Sequence changes in a nanobody facing a basic helix of small ribosomal subunit protein bS6m-like isoform X1

An arginine in the middle of a target helix is the most distinctive feature of this site: a long, positively charged side chain set among hydrophobic neighbors. The target is small ribosomal subunit protein bS6m-like isoform X1 from the sponge Corticium candelabrum, a component of the mitochondrial ribosome, and the sequence used may be one domain of it. The binder is a nanobody, a single antibody domain that contacts its target mainly through three loops, CDR1 to CDR3. All structures and outcomes described here were computed, by scoring predicted complexes at the binding interface, and none was measured.

Target sequence: MPAYQLCLIVRATNKQGVASVIRRTALAILERNCVLKEIENLGERDLPYRMRSHQEYFTRGRYVFLHFHGAPTLIHDLNDDLQLETDIIRYSILKTASQLAVGHSLSSILAKVAN

Starting nanobody: QVQLVESGGGLVQPGGSLRLSCAASGIISRDYDSGWYRQAPGKQRELVARSTGSGSIKYADSVKGRFTISRDNDKSTVYLQMNSLKPEDTAVYYCNIFNLDNDGERITFSWGQGTQVTVSS

In silico complex, binder last:
Amino acid sequence: MPAYQLCLIVRATNKQGVASVIRRTALAILERNCVLKEIENLGERDLPYRMRSHQEYFTRGRYVFLHFHGAPTLIHDLNDDLQLETDIIRYSILKTASQLAVGHSLSSILAKVAN
Amino acid sequence: QVQLVESGGGLVQPGGSLRLSCAASGIISRDYDSGWYRQAPGKQRELVARSTGSGSIKYADSVKGRFTISRDNDKSTVYLQMNSLKPEDTAVYYCNIFNLDNDGERITFSWGQGTQVTVSS
């Protein structure tokens, strides 16, 4: 099964909302017979630019990475679920082809997710 | 830093029963999600049963009516009661625990090392 990295930027103004988004996302992966390998909470950070999401503007967000293996059909379902999340400023799902570590800094990776 | 230790596996004849235990060390929270997964040789790991901290439970169709997930929060232990075992239940069984604190800042996500279950005549 392919490996994926889901990168979330979650609005940081509601701590209960952050925990709820992380939980719902992780459970959606776990429910689909996928192998969730790792969850990384990288904390609240300044965004590389002011972002607009659901008619609000944000300058800070919480970065969360979820690493999992799953079928490509799961990605379609995940996109459907994540697009409805009003507490997610941005997200991206990247196929991680097993080794990515191309020498990018953490800042560079986080900026790419913020797109 | 949660360590999970599965136990209770072994060799059993078809129609037999086993009870798996997953003891978690380092957990303080009583509100955690837990699950059992299994992996047969040459196959991918699959969900067997999952339980949320609020008590919601989900089973794979292949085990419904035969397996029961439960927990003892005072002992931080998760159980899988397996009845009416079949040869196709033969696999390594893995325990998973997932927990978030109220802020989502502390994430506990851990897999055990597995326990072998063999159903054979």

Residues are numbered sequentially along each chain, not by an antibody scheme. The arginine is target R23. Around it the helices offer A19, I22, A26, L27 and L30, with K15 and E31 towards the ends of the site, while the strands add V35, L36, K37, I39, N41 and R62. The surface is therefore greasy in the center and mostly basic around it. In the starting model, binder D33 in CDR1 formed a salt bridge with target R23, and CDR3 supplied most of the remaining contacts. Each step below was compared with the baseline, meaning the best design up to that point.

The first step was F109H, near the end of CDR3. F109 of the binder lay against target L30, L36, K37 and I39, a largely hydrophobic patch. The mutation ranked far lower than the baseline, which was kept. The variant could not be placed reliably, so its contacts are unknown. Histidine is smaller and more polar than phenylalanine, and probably filled this patch less well.

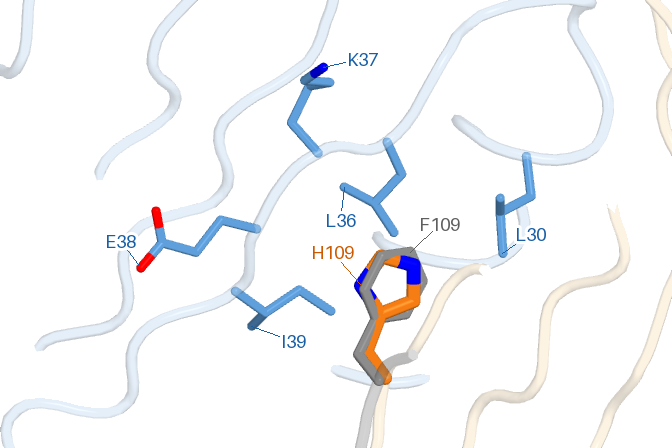
Close-up of F109H, with the old side chain in gray, the new one in orange and target residues L30, L36, K37, E38 and I39 in blue. Only one of the repeated predictions is pictured each time, with dashes for its possible hydrogen bonds; the text counts only contacts that most of the models share.

The second step, D33I, replaced the CDR1 aspartate that formed the salt bridge with target R23. Predicted binding was essentially unchanged, and the mutation was not carried forward. I33 rested on target L27 instead, while binder W111 gained contact with V35 and a side-chain hydrogen bond to the backbone of K37. The new hydrophobic contact may have offset the lost charge pairing.

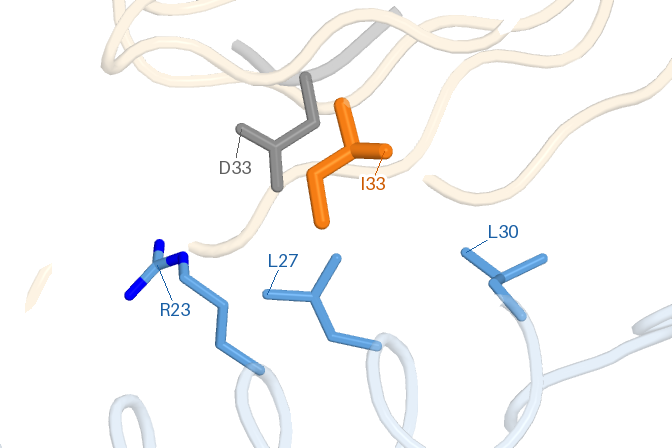
Close-up of D33I with target residues R23, L27 and L30.

In the third step, G53R, the mutation fell in CDR2, where the glycine had no steady contact with the target. The variant performed about as well as the baseline in silico, and G53 was retained. R53 lay along target R23, bringing two positive charges near each other. Contact between the long side chains may have been balanced by that repulsion.

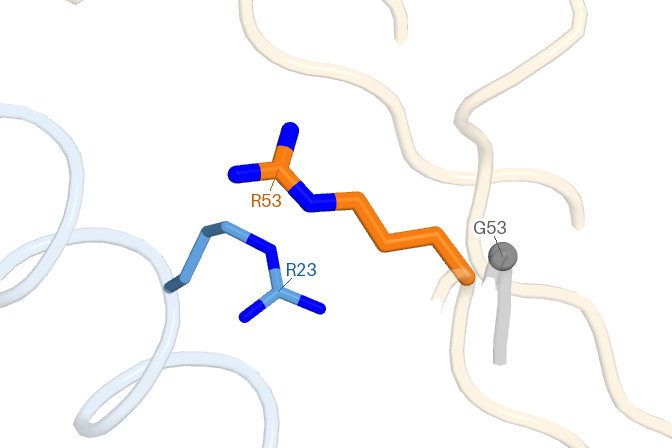
Close-up of G53R with target residue R23.

The fourth step combined two CDR3 mutations, I107V and F109L. I107 had packed against target I39 and N41, and F109 still covered L30, L36, K37 and I39. The pair strongly underperformed the baseline in silico and was dropped. No dependable model of the bound variant emerged, so neither residue's new contacts can be described. Both replacements are smaller, and lost hydrophobic coverage is a plausible cause, but this step cannot divide the blame between them.

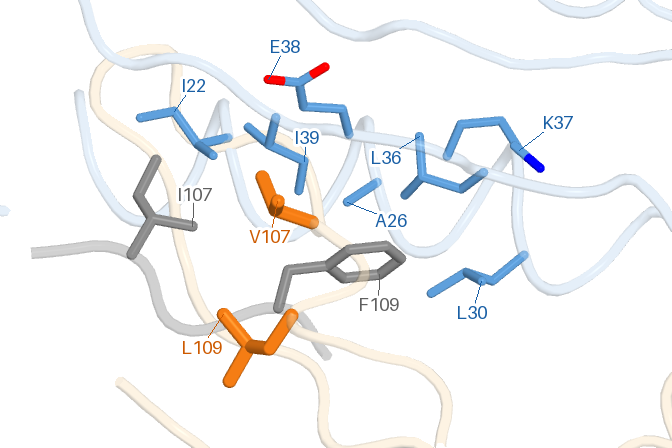
Close-up of F109L and I107V, with the variant laid onto the earlier design's pose and target residues I22, A26, L30, L36, K37, E38 and I39.

The fifth step also changed two CDR3 residues, F98I and E105Q. F98 had touched target R23, A26 and I39, while E105 had formed a salt bridge with R62. Predicted binding was improved, and both mutations entered the baseline. I98 now sat against target L27, Q105 made a backbone hydrogen bond to N41, and binder D33 packed against R23 as well as pairing with its charge. The compact I98 may have let the loop settle differently, but the two mutations were never separated, so neither can be credited alone.

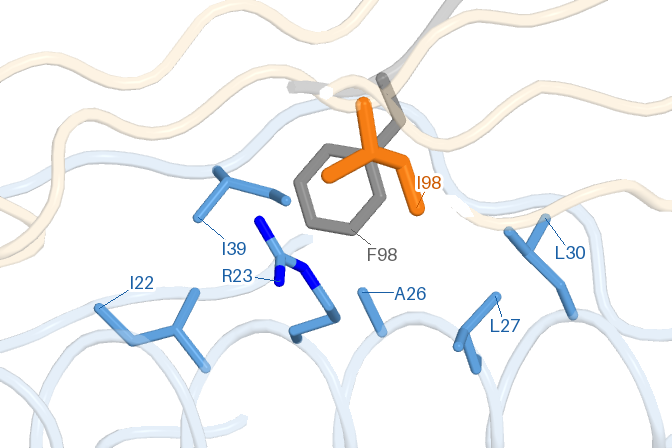
Close-up of F98I with target residues I22, R23, A26, L27, L30 and I39.

The sixth step returned to D33I, now in the updated baseline, where D33 both packed against target R23 and formed a salt bridge with it. This time the mutation ranked lower, and D33 stayed. I33 again met L27, and binder D31 took up a salt bridge with R23. However, binder Y37 and W111 lost contact with L30, and I98 lost L27. Losing these neighboring contacts probably outweighed what isoleucine added.

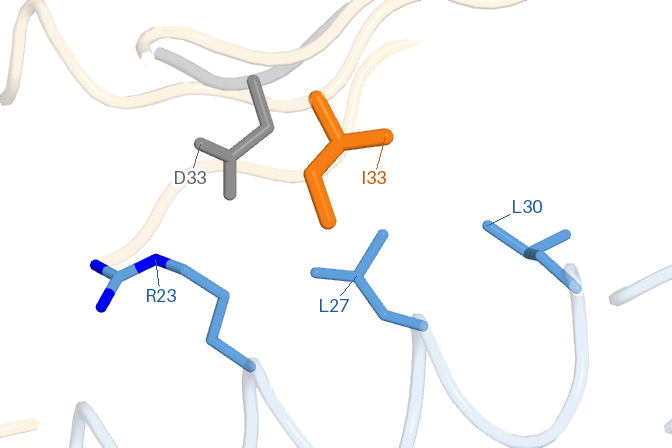
Close-up of D33I in the updated baseline with target residues R23, L27 and L30.

The seventh step was F109L on its own, with F109 still set against target L30, L36, K37 and I39. It ranked far below the baseline and was rejected. Again the complex was not modeled with confidence. Leucine is hydrophobic, so polarity cannot be the whole explanation at this position; the loss of phenylalanine's large nonpolar ring is the likelier common factor.

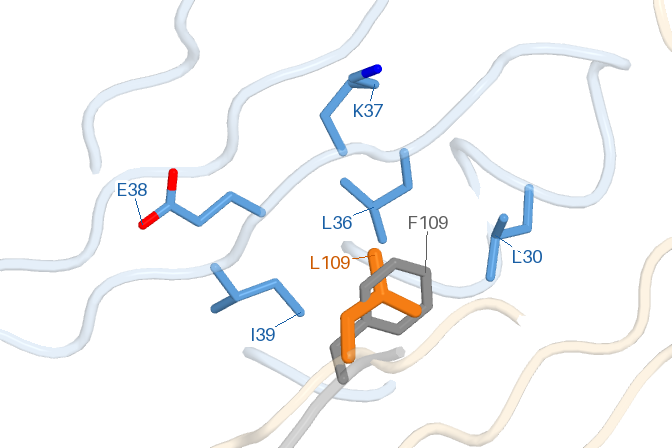
Close-up of F109L with target residues L30, L36, K37, E38 and I39.

The eighth step, D103Q, altered a CDR3 aspartate that packed against target K15 and made a backbone hydrogen bond to R62. Predicted binding was greatly reduced, and D103 was kept. Q103 only grazed K15, and the link to R62 was gone, although binder D31 gained a salt bridge with R23. Glutamine is neutral, so the likely cost was a negative charge beside a basic part of the target.

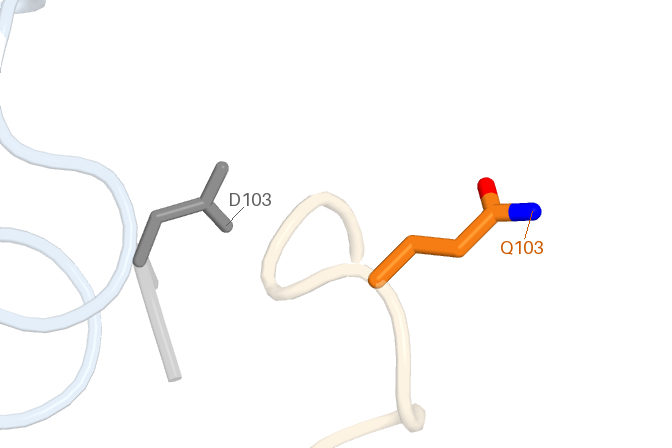
Close-up of D103Q, with the old binder laid onto the new pose and no target residue close enough to be drawn.

The ninth step placed a different residue at the same position, D103S, again replacing the contacts with target K15 and R62. The variant underperformed the baseline, though by less than the glutamine had, and was not adopted. S103 made only marginal contact with K15, V18, A19 and R62. Binder D31 gained both a backbone hydrogen bond and a salt bridge to R23, and R50 reached L27. Serine also lacks the negative charge, which fits the same explanation.

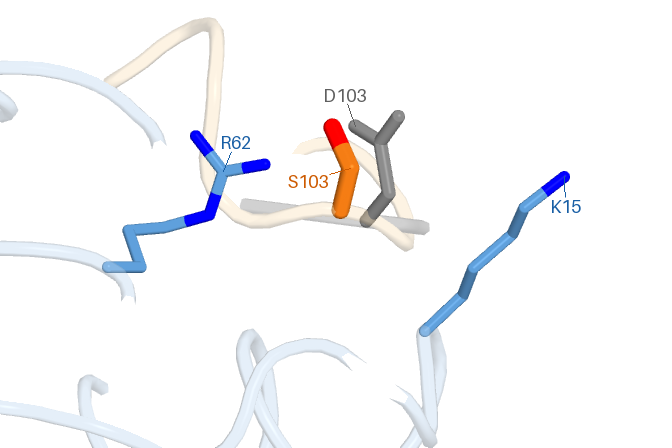
Close-up of D103S with target residues K15 and R62.

In the tenth step, G53R was made again, this time in the baseline carrying I98 and Q105. G53 still had no steady contact with the target. The mutation outperformed the baseline in silico, and R53 was carried forward. As before, the arginine lay along target R23 despite the matching charge. Because these contacts match those seen when the same mutation made no difference, they do not explain the gain; the altered surroundings may matter.

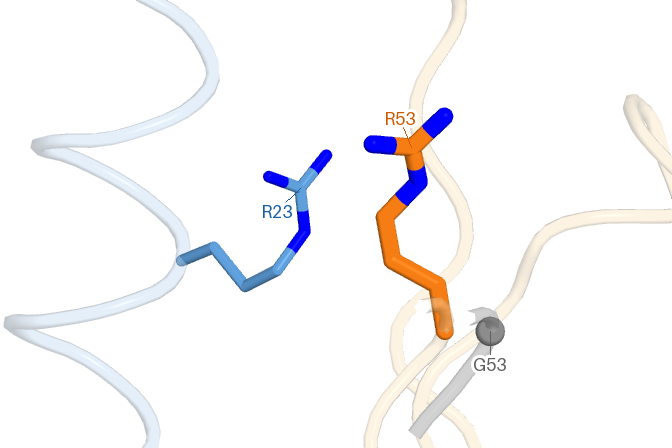
Close-up of G53R in the later baseline with target residue R23.

The eleventh step was L100V in CDR3, where L100 packed against target A19 and I22. The variant ranked higher, and V100 joined the baseline. V100 packed on A19 and R23 and made a backbone hydrogen bond to R23, while binder D33 lost its contacts with that arginine, including the salt bridge. The smaller valine may have let the loop backbone come closer to the helix.

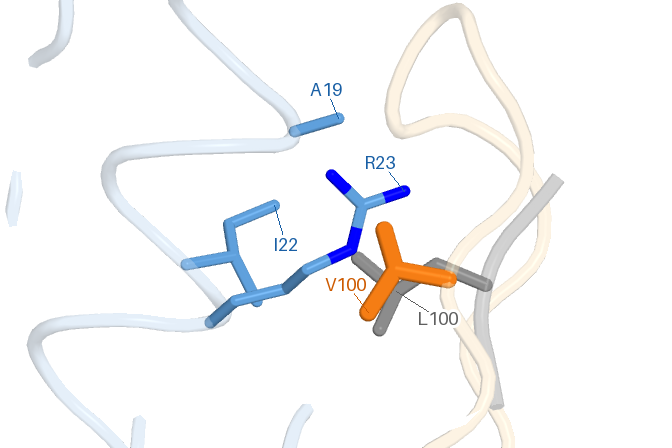
Close-up of L100V with target residues A19, I22 and R23.

The twelfth step, I107M, changed a CDR3 residue that now packed against target I22, I39 and N41. It fell far below the baseline, and I107 was retained. M107 kept all three contacts and added E40, and the D33 salt bridge with R23 returned. Against that, backbone hydrogen bonds from G104 to R62 and from Q105 to N41 were lost, although G104 bonded to N41 instead, and W111 lost V35. These mixed changes do not clearly account for so large a drop; the longer, more flexible methionine may have disturbed the loop.

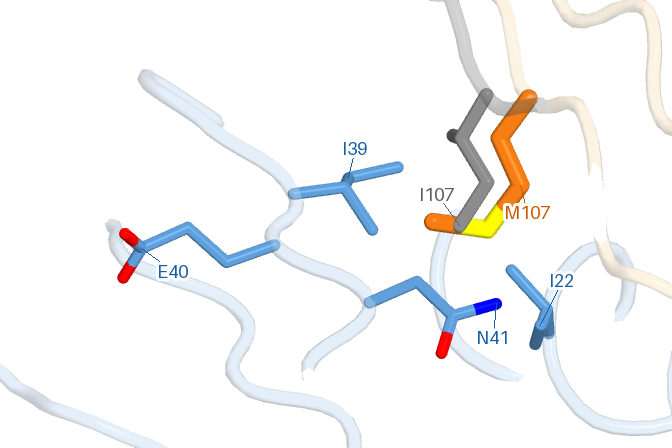
Close-up of I107M with target residues I22, I39, E40 and N41.

The thirteenth step joined D101F and G104D. D101 had made only slight contact with target A19 and R23, while G104 had made a backbone hydrogen bond to R62. Predicted binding was sharply reduced, and neither mutation was kept. Neither new residue held a steady contact. D103 lost both K15 and R62, and W111 lost V35, while D33 regained its salt bridge with R23 and R50 packed on E31. The larger side chains probably displaced the loop, but their separate effects are unknown.

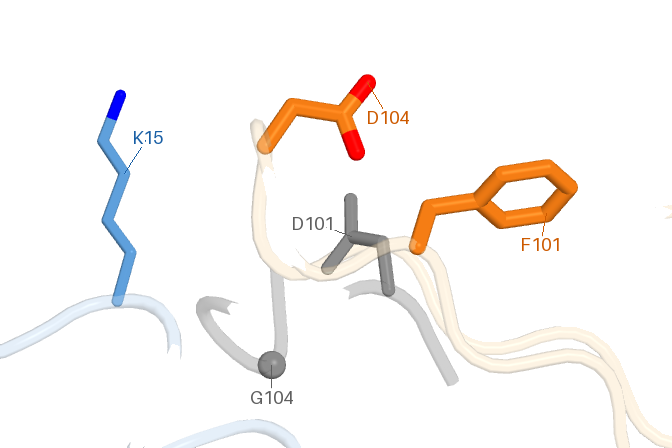
Close-up of G104D and D101F, with the old binder laid onto the new pose and target residue K15.

The fourteenth step was G104Q alone, at the glycine whose backbone bonded to target R62. This variant also ranked far lower, and G104 remained. Its placement was too uncertain for contacts to be read. Glycine has no side chain, so there was probably little room here for one as large as glutamine.

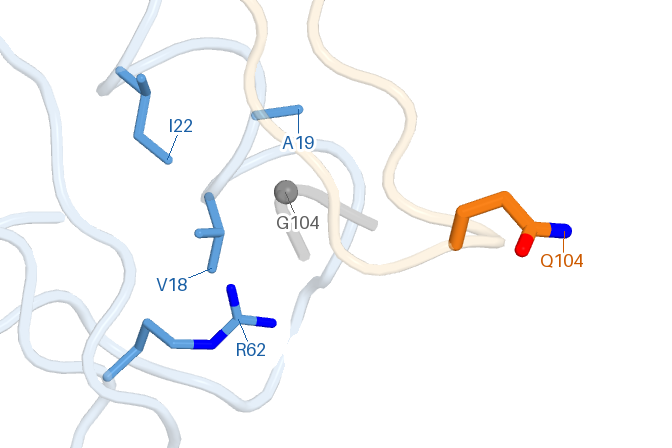
Close-up of G104Q, with the variant laid onto the earlier design's pose and target residues V18, A19, I22 and R62.

The fifteenth step, Q105Y, replaced a glutamine whose backbone hydrogen-bonded to target N41. The variant underperformed the baseline in silico, and Q105 was kept. Y105 packed against R62, but the bond to N41 disappeared, as did V100's backbone bond to R23 and F109's contact with I39. The bulkier tyrosine may have gained its own contact at the expense of the loop around it.

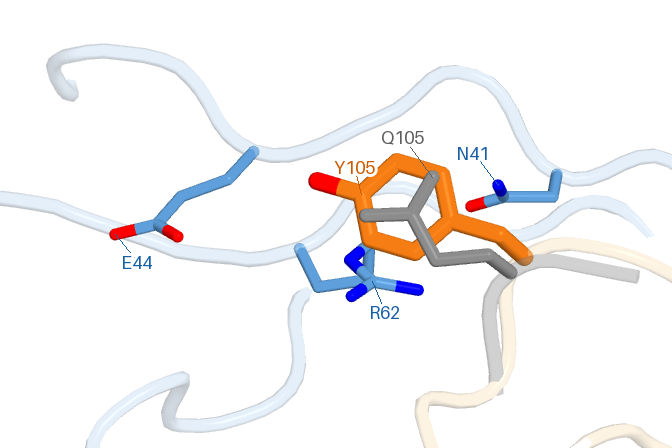
Close-up of Q105Y with target residues N41, E44 and R62.

The sixteenth step paired D33S with V100D. In this baseline D33 packed against target L27, and V100 against A19 and R23, with a backbone hydrogen bond to R23. The double mutant ranked far lower and was discarded. The predicted complex was not reliable enough to show what replaced those contacts. A charged aspartate beside A19 may be less suitable than valine, but the pair does not reveal which mutation did the harm.

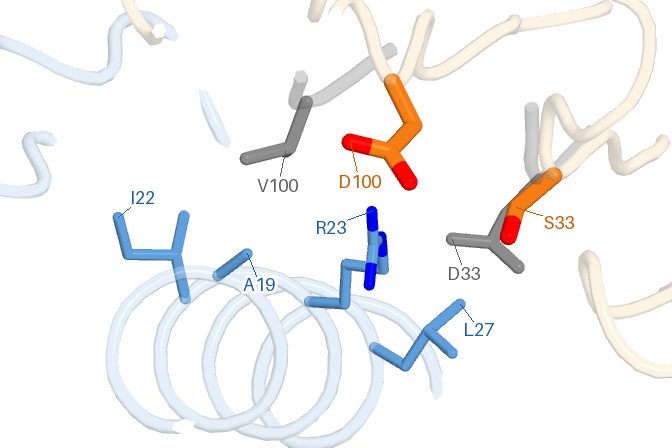
Close-up of V100D and D33S, with the variant laid onto the earlier design's pose and target residues A19, I22, R23 and L27.

The seventeenth step combined D33I with R53L, replacing the aspartate on target L27 and the arginine lying along R23. Predicted binding was much reduced, and the baseline stood. I33 touched R23 and L27, and L53 still packed on R23, yet I98 lost L27 and F109 lost L30. Weaker hydrophobic packing by CDR3 probably contributed, though the share of each mutation is unresolved.

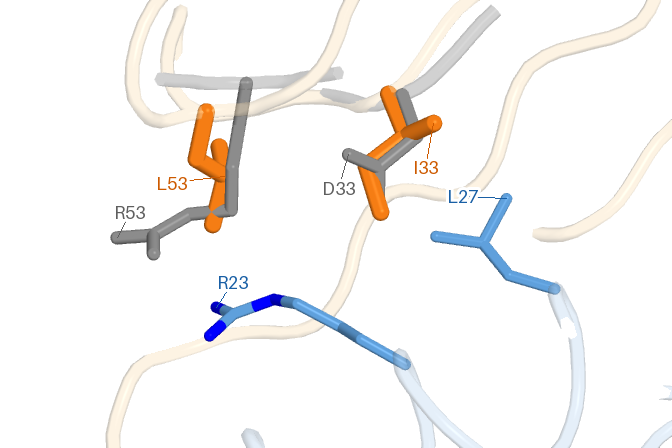
Close-up of D33I and R53L with target residues R23 and L27.

The best design overall was therefore the one reached at step eleven, carrying G53R, F98I, L100V and E105Q. It ranked far above the starting nanobody in silico, and its interface was modeled with confidence.

Final nanobody: QVQLVESGGGLVQPGGSLRLSCAASGIISRDYDSGWYRQAPGKQRELVARSTRSGSIKYADSVKGRFTISRDNDKSTVYLQMNSLKPEDTAVYYCNIINVDNDGQRITFSWGQGTQVTVSS

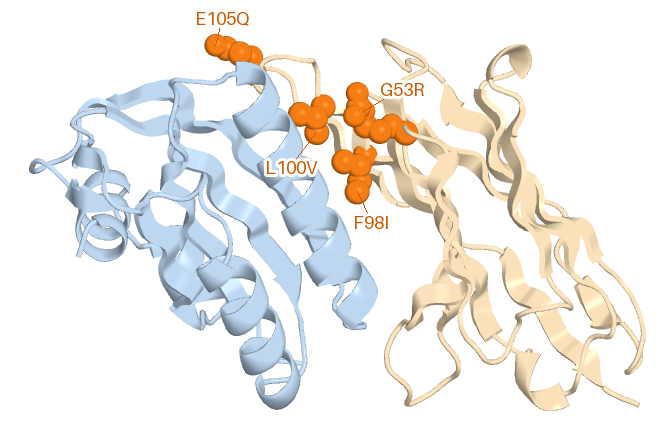
The whole final complex, with the target in pale blue, the binder in pale orange and the side chains that differ from the start as orange spheres.

Taken together, the predictions favor a binder whose CDR3 covers the hydrophobic center of this target while placing negative charge near its basic edge. Position 109 called for phenylalanine against L30, L36, K37 and I39; histidine and leucine each failed badly alone. Position 107 favored isoleucine over methionine, while valine there was seen only alongside F109L and remains unjudged. At position 100, valine beside A19 and R23 was preferred to leucine, and aspartate appeared only in a failed pair.

Position 103 favored aspartate near K15 and R62, since both neutral replacements ranked lower. Position 104 favored glycine: glutamine alone was strongly disfavored, and aspartate failed in company with D101F. At 105, glutamine was preferred to tyrosine, but its advantage over glutamate, like that of I98 over F98, rests on one paired step.

Around R23, the lessons depended on context. Arginine at 53 was neutral at first and favorable later, so a like charge nearby need not be excluded. Isoleucine at 33 went from neutral to unfavorable as the baseline changed, which makes aspartate the safer choice there. Framework residues R45, on V35, and W111, whose side chain hydrogen-bonded to the backbone of L36, also supported the final model but were never varied. What the predictions most advise against is shrinking F109, neutralizing D103 or adding bulk at G104.